Edits to a nanobody designed against cytochrome c from Hyphomicrobiales

Target, cytochrome c: MKRTLFVAGLVAFGVTAAIAQSNKVEQRQALMKEMGAQSRTLGGMLRGQAPFDAAQVQAGLKVFAENAQKAGPLFTEDTKGAEKTAALPALWDSKAQFDSILAKFGQDAQAAMASIKDEATMKAELPKVLQNCGTCHQTFRKS

Starting nanobody, numbered sequentially along the chain: DVQLQASGGGSVQAGGSLRLSCVASQNVEDFFQLGWYRQVPGSQRERVALIVYDYKEYAGSVEGRFTISRDNAKNSIYLQMNNLKPEDSAVYYCRAYDGDFYWGQGTQVTVSS

Every structure and effect described here comes from computational prediction, and none has been measured.

1. The mutant carrying Y53→V and Y55→F in CDR2 is predicted to bind worse than the starting nanobody, which remains the parent sequence. In the parent, Y53 lies against target L46, R47 and P127, and Y55 against target K128. The mutant cannot be placed reliably. Lost reach at 53 or the lost hydroxyl at 55 could be responsible.

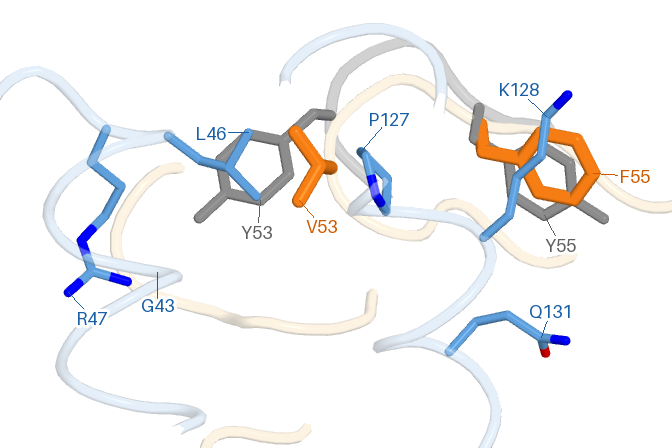
Y53→V and Y55→F laid onto the parent's pose near target L46, R47, P127 and K128, with old side chains gray, new ones orange and target residues blue. In every panel, a dashed line is a polar contact in that particular model; some don't hold up in repeat predictions, and the text doesn't count them.

2. Y53→R alone ranks lower and is not kept. No dependable pose emerges, so the arginine's contacts are unknown. It plausibly fits poorly because it replaces a ring lying on target L46 and P127 with a flexible, positive side chain beside target R47.

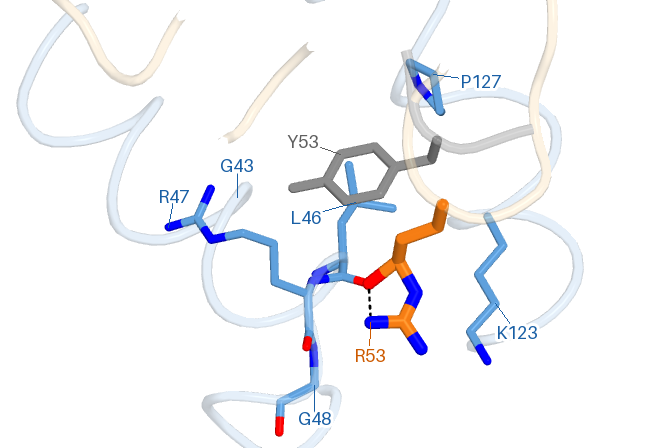
Y53→R near target L46, R47, K123 and P127.

3. E29→W in CDR1 and D100→P in CDR3 together come out ahead in the prediction, and both enter the parent sequence. E29 only grazes target R47, whereas W29 rests against it and hydrogen-bonds to its backbone. Position 100 stays in marginal contact with target R141, and binder F32 gains contact with target S39. An indole's broad face suits an arginine side chain, but proline may also help by stiffening its loop, so neither edit can take sole credit.

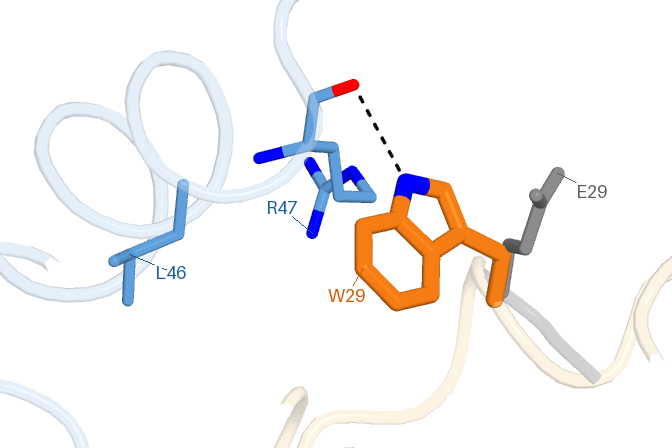
E29→W beside target L46 and R47.

4. F32→W in CDR1 with P100→L in CDR3 is computed to be strongly unfavorable, and the parent stands. W32 meets target S39 and R40 as F32 does, and L100, like the proline, only brushes target R141. These contacts do not explain the drop.

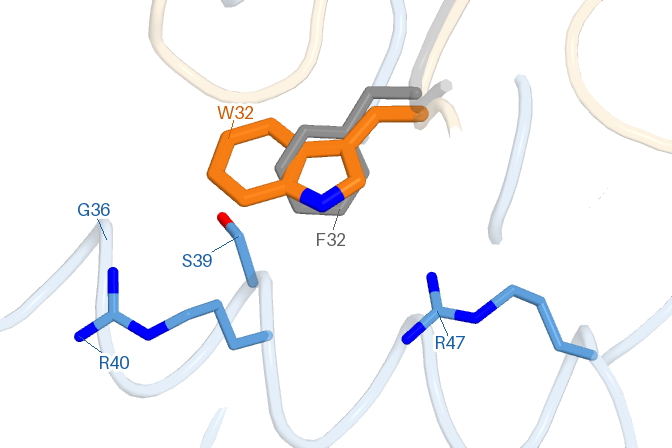
F32→W near target G36, S39 and R40.

5. Y97→R in CDR3 ranks far lower and is discarded. The parent's Y97 covers target C133 and G134 and hydrogen-bonds to target H137, while the mutant has no trustworthy pose. Glycine leaves the helix surface open to a flat ring, which arginine probably cannot replace.

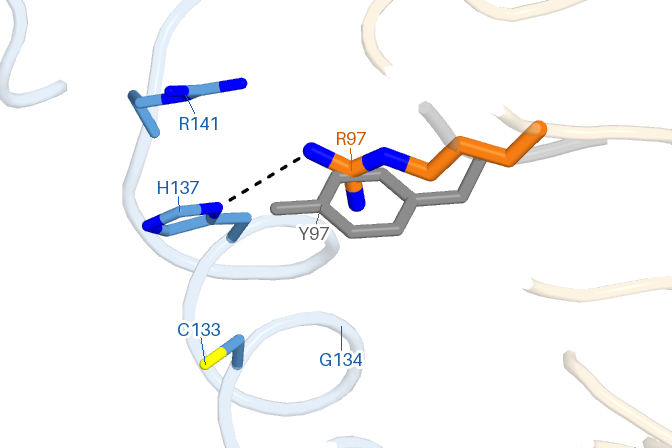
Y97→R near target C133, G134, H137 and R141.

6. With Y97→S, the nanobody is predicted to bind much worse, so tyrosine stays. The placement is again uncertain. Serine keeps a hydroxyl but is probably too short to cover target C133 and G134 or to reach target H137.

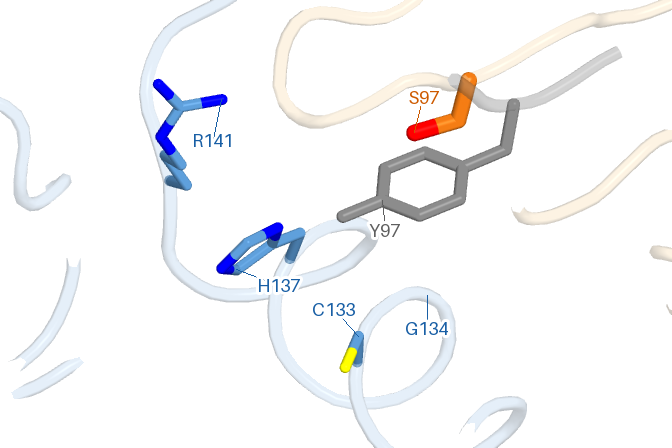
Y97→S near target C133, G134 and H137.

7. W29→D in CDR1 comes out behind in the prediction and is dropped. D29 still touches target R47 but loses the hydrogen bond to its backbone. Although aspartate complements the arginine's charge, tryptophan's larger surface and its ability to donate a hydrogen bond appear to be worth more here.

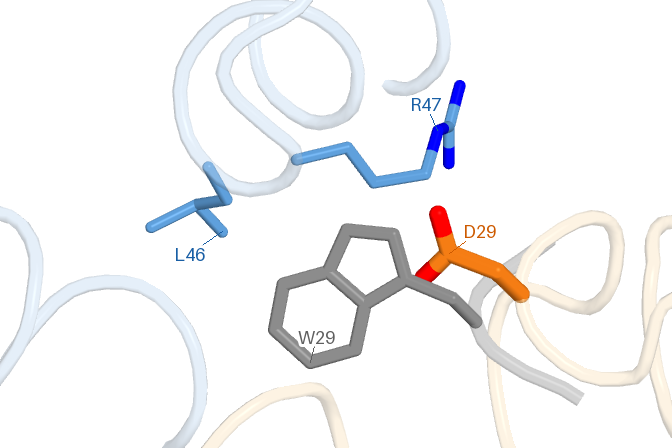
W29→D beside target L46 and R47.

8. The CDR3 pair Y97→W and F101→L ranks far below the parent and is not retained. The parent's F101 sits against target H137 and Q138, next to the surface that Y97 covers. The mutant's pose is unresolved. Tryptophan may be too bulky, or leucine a poor substitute for a ring, and the pair does not separate these possibilities.

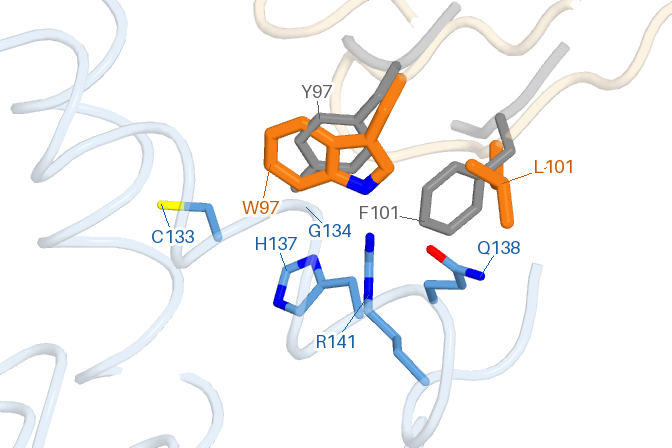
Y97→W and F101→L near target C133, G134, H137 and Q138.

9. V52→N and Y55→V in CDR2 are computed to be very unfavorable together, leaving the parent unchanged. There, V52 contacts target P127 and Q131, and Y55 leans on target P127 and K128. No convincing pose is found for the mutant. A polar residue at 52 and a shorter one at 55 could each weaken the nonpolar cover over the target's proline.

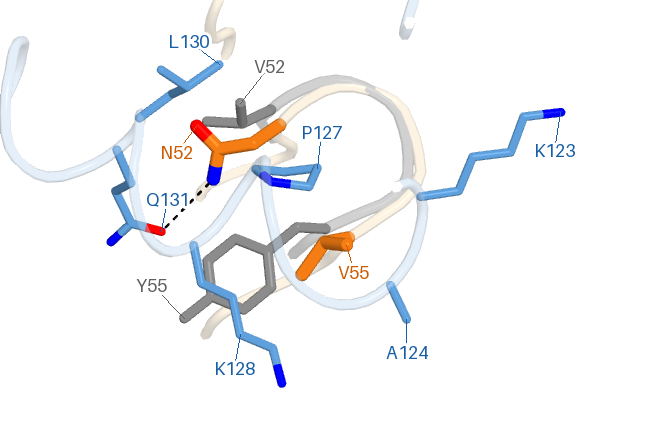
V52→N and Y55→V near target P127, K128 and Q131.

10. The F32→Q mutant, edited in CDR1, is predicted to bind better and becomes the parent sequence. The ring's contact with target S39 and R40 gives way to a hydrogen bond with S39. Binder Q33 also gains a hydrogen bond to the backbone of target L130, and binder L50 meets target Q131. A slimmer, polar side chain seems to suit this site and may let neighboring residues settle closer.

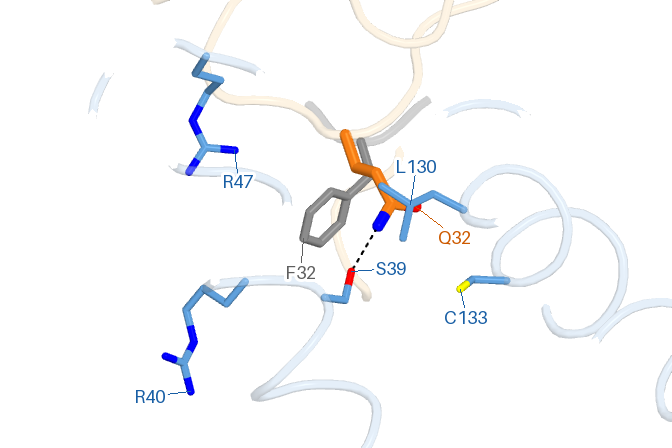
F32→Q near target S39, R40 and L130.

11. W29→R in CDR1 with Y53→D in CDR2 ranks lower, and neither edit is kept. R29 hydrogen-bonds with target R47 through backbone atoms but lacks the tryptophan's snug contact. D53 still touches target L46 and forms a salt bridge with target K123, yet gives up the contact and hydrogen bond that Y53 makes with target R47 in this parent. The salt bridge apparently does not make up for removing the aromatic rings around that arginine.

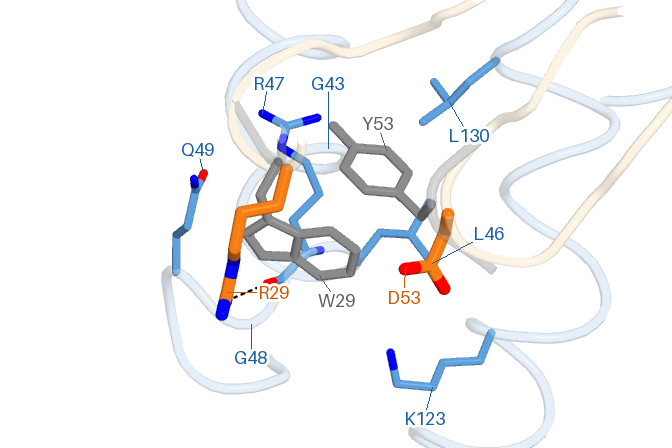
W29→R and Y53→D near target L46, R47 and K123.

12. L50→I in CDR2 leaves the prediction essentially unchanged, and the parent keeps leucine. Either isomer lies against target Q131. Binder Y53 gains contact with target P127, while binder Q33 loses its contact with target Q131 and its hydrogen bond to the backbone of target L130. These shifts may roughly cancel.

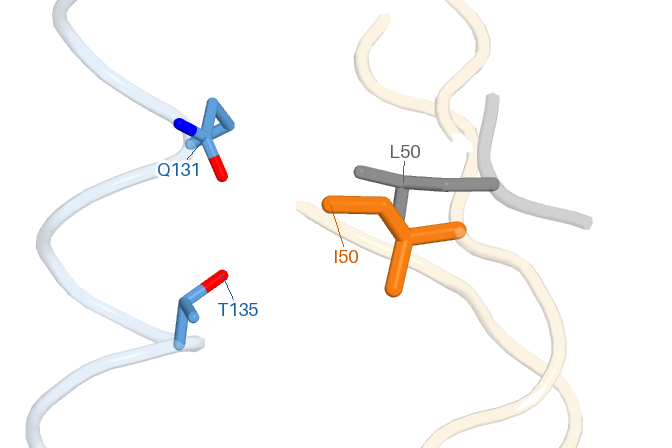
L50→I near target Q131 and T135.

13. F101→V in CDR3 is predicted to bind worse and is set aside. Valine still touches target H137 and Q138, and binder R95 even gains contact with Q138 and a hydrogen bond to the backbone of target G134. The pattern of contacts does not account for the loss, though valine presumably buries less surface than phenylalanine.

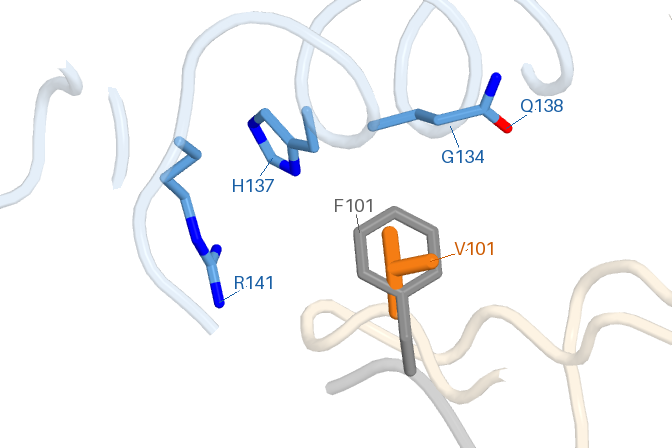
F101→V near target G134, H137 and Q138.

14. Q33→E in CDR1 comes out ahead in the prediction and is carried into the parent sequence. Q33 hydrogen-bonds to the backbone of target L130 and Q131; E33 stays against Q131 but bonds to the backbone of target G134 instead. Binder Q32 trades its hydrogen bond with target S39 for one to the L130 backbone, and binder F101 gains contact with G134. Glutamate keeps glutamine's length but forms no salt bridge here, so the benefit may come from this rearrangement along the helix.

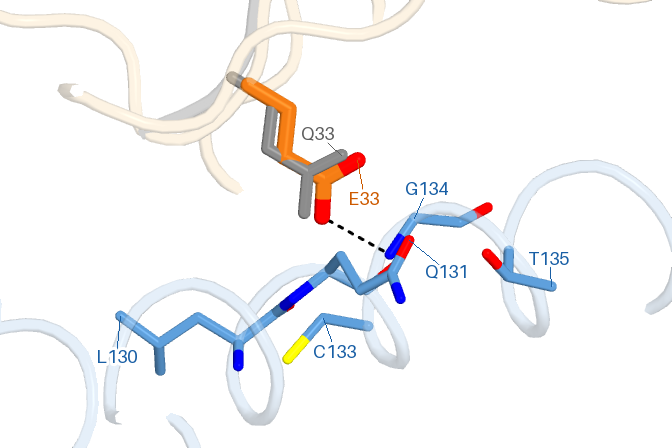
Q33→E near target L130, Q131 and G134.

15. Combining Q32→E in CDR1 with Y55→N in CDR2 is computed to be markedly unfavorable, so the parent is retained. E32 leaves target L130 and hydrogen-bonds to target S39. N55 keeps contact with target K128 and bonds to target Q131, which binder E57 now rests against, but it no longer covers target P127. Binder E33 loses contact with Q131, binder F101 loses target G134, and framework Y37 loses its hydrogen bond to target Q138. Adjacent negative charges at 32 and 33, or the missing ring at 55, could underlie this broad disturbance.

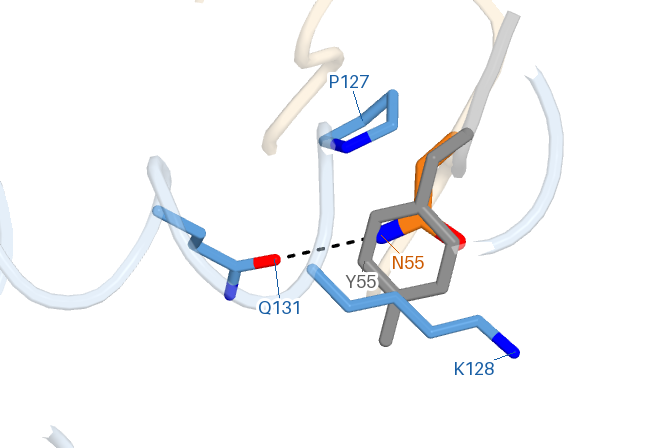
Y55→N near target P127, K128 and Q131.

16. Y53→F with Y55→G in CDR2 ranks much lower and is not adopted. The mutant cannot be positioned with any certainty. Phenylalanine lacks the hydroxyl with which Y53 probably bonds to target R47, and glycine removes the side chain lying on target P127 and K128 while making the loop more flexible. Either edit could contribute.

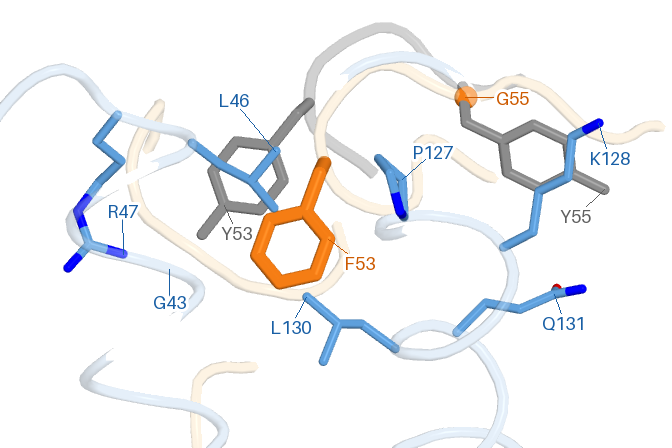
Y53→F and Y55→G laid onto the parent's pose near target L46, R47, P127 and K128.

17. For Q32→I in CDR1, the prediction is worse binding, and glutamine stays. Q32 rests on target L130 and hydrogen-bonds to its backbone, whereas the isoleucine side chain cannot form that bond and hardly reaches L130. Binder E33 also loses its contact with target Q131 and its bond to the backbone of target G134, suggesting that Q32 helps hold its neighbor in place.

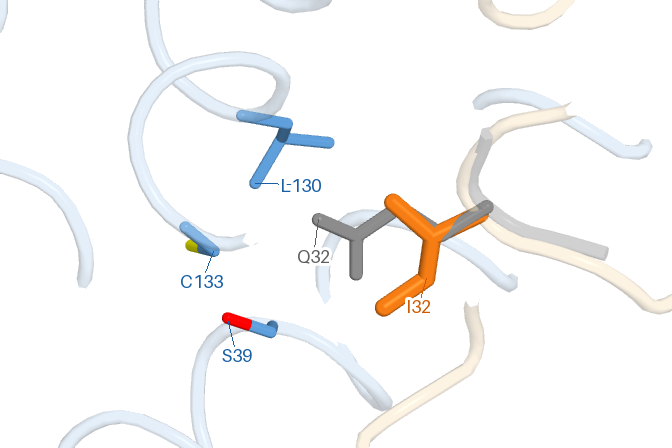
Q32→I near target S39, L130 and C133.

The best design overall is mutant 14, which carries E29→W, F32→Q, Q33→E and D100→P. It ranks far above the starting nanobody, and its interface is predicted with confidence.

Final nanobody: DVQLQASGGGSVQAGGSLRLSCVASQNVWDFQELGWYRQVPGSQRERVALIVYDYKEYAGSVEGRFTISRDNAKNSIYLQMNNLKPEDSAVYYCRAYDGPFYWGQGTQVTVSS

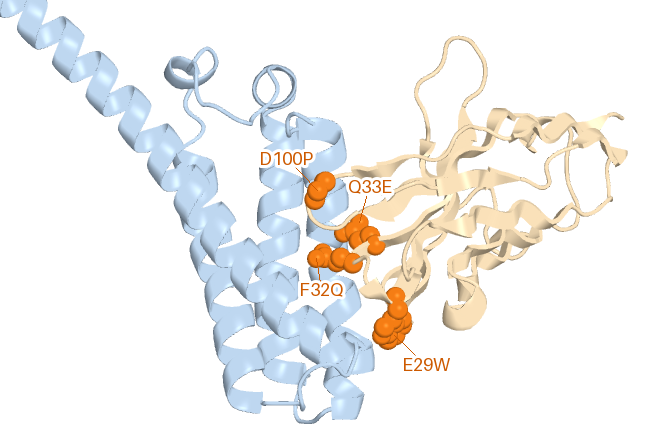
The final complex, with the target pale blue, the binder pale orange and the side chains that differ from the start as orange spheres.

Against this target, the predictions favor aromatic side chains over a largely helical surface. Binder W29 and Y53 both contact and hydrogen-bond to target R47, with Y53 also covering target L46. Binder Y97 and F101 cover the stretch from target C133 to Q138, and Y97 bonds to target H137. Around target P127, K128 and Q131, the favored arrangement keeps binder Y55 and the aliphatic V52 and L50, although 52 and 55 are edited only in combinations. Isoleucine is tolerated at 50.

At binder positions 32 and 33, the predictions favor polar side chains that reach the target backbone at L130 and G134, namely neutral glutamine followed by glutamate. Proline at 100 is retained, but its own contribution is unknown. The binder's unedited Y37, R95 and W103 meet target Q138, while its R47, E57 and G99 hydrogen-bond to target T135, Q131 and R141, respectively.

The predictions disfavor arginine or serine at binder position 97, aspartate at 29, arginine at 53, valine at 101 and nonpolar phenylalanine or isoleucine at 32. Every mutant that replaces one of the binder's aromatic residues W29, Y53, Y55, Y97 or F101 ranks lower, even when it gains a salt bridge or a hydrogen bond.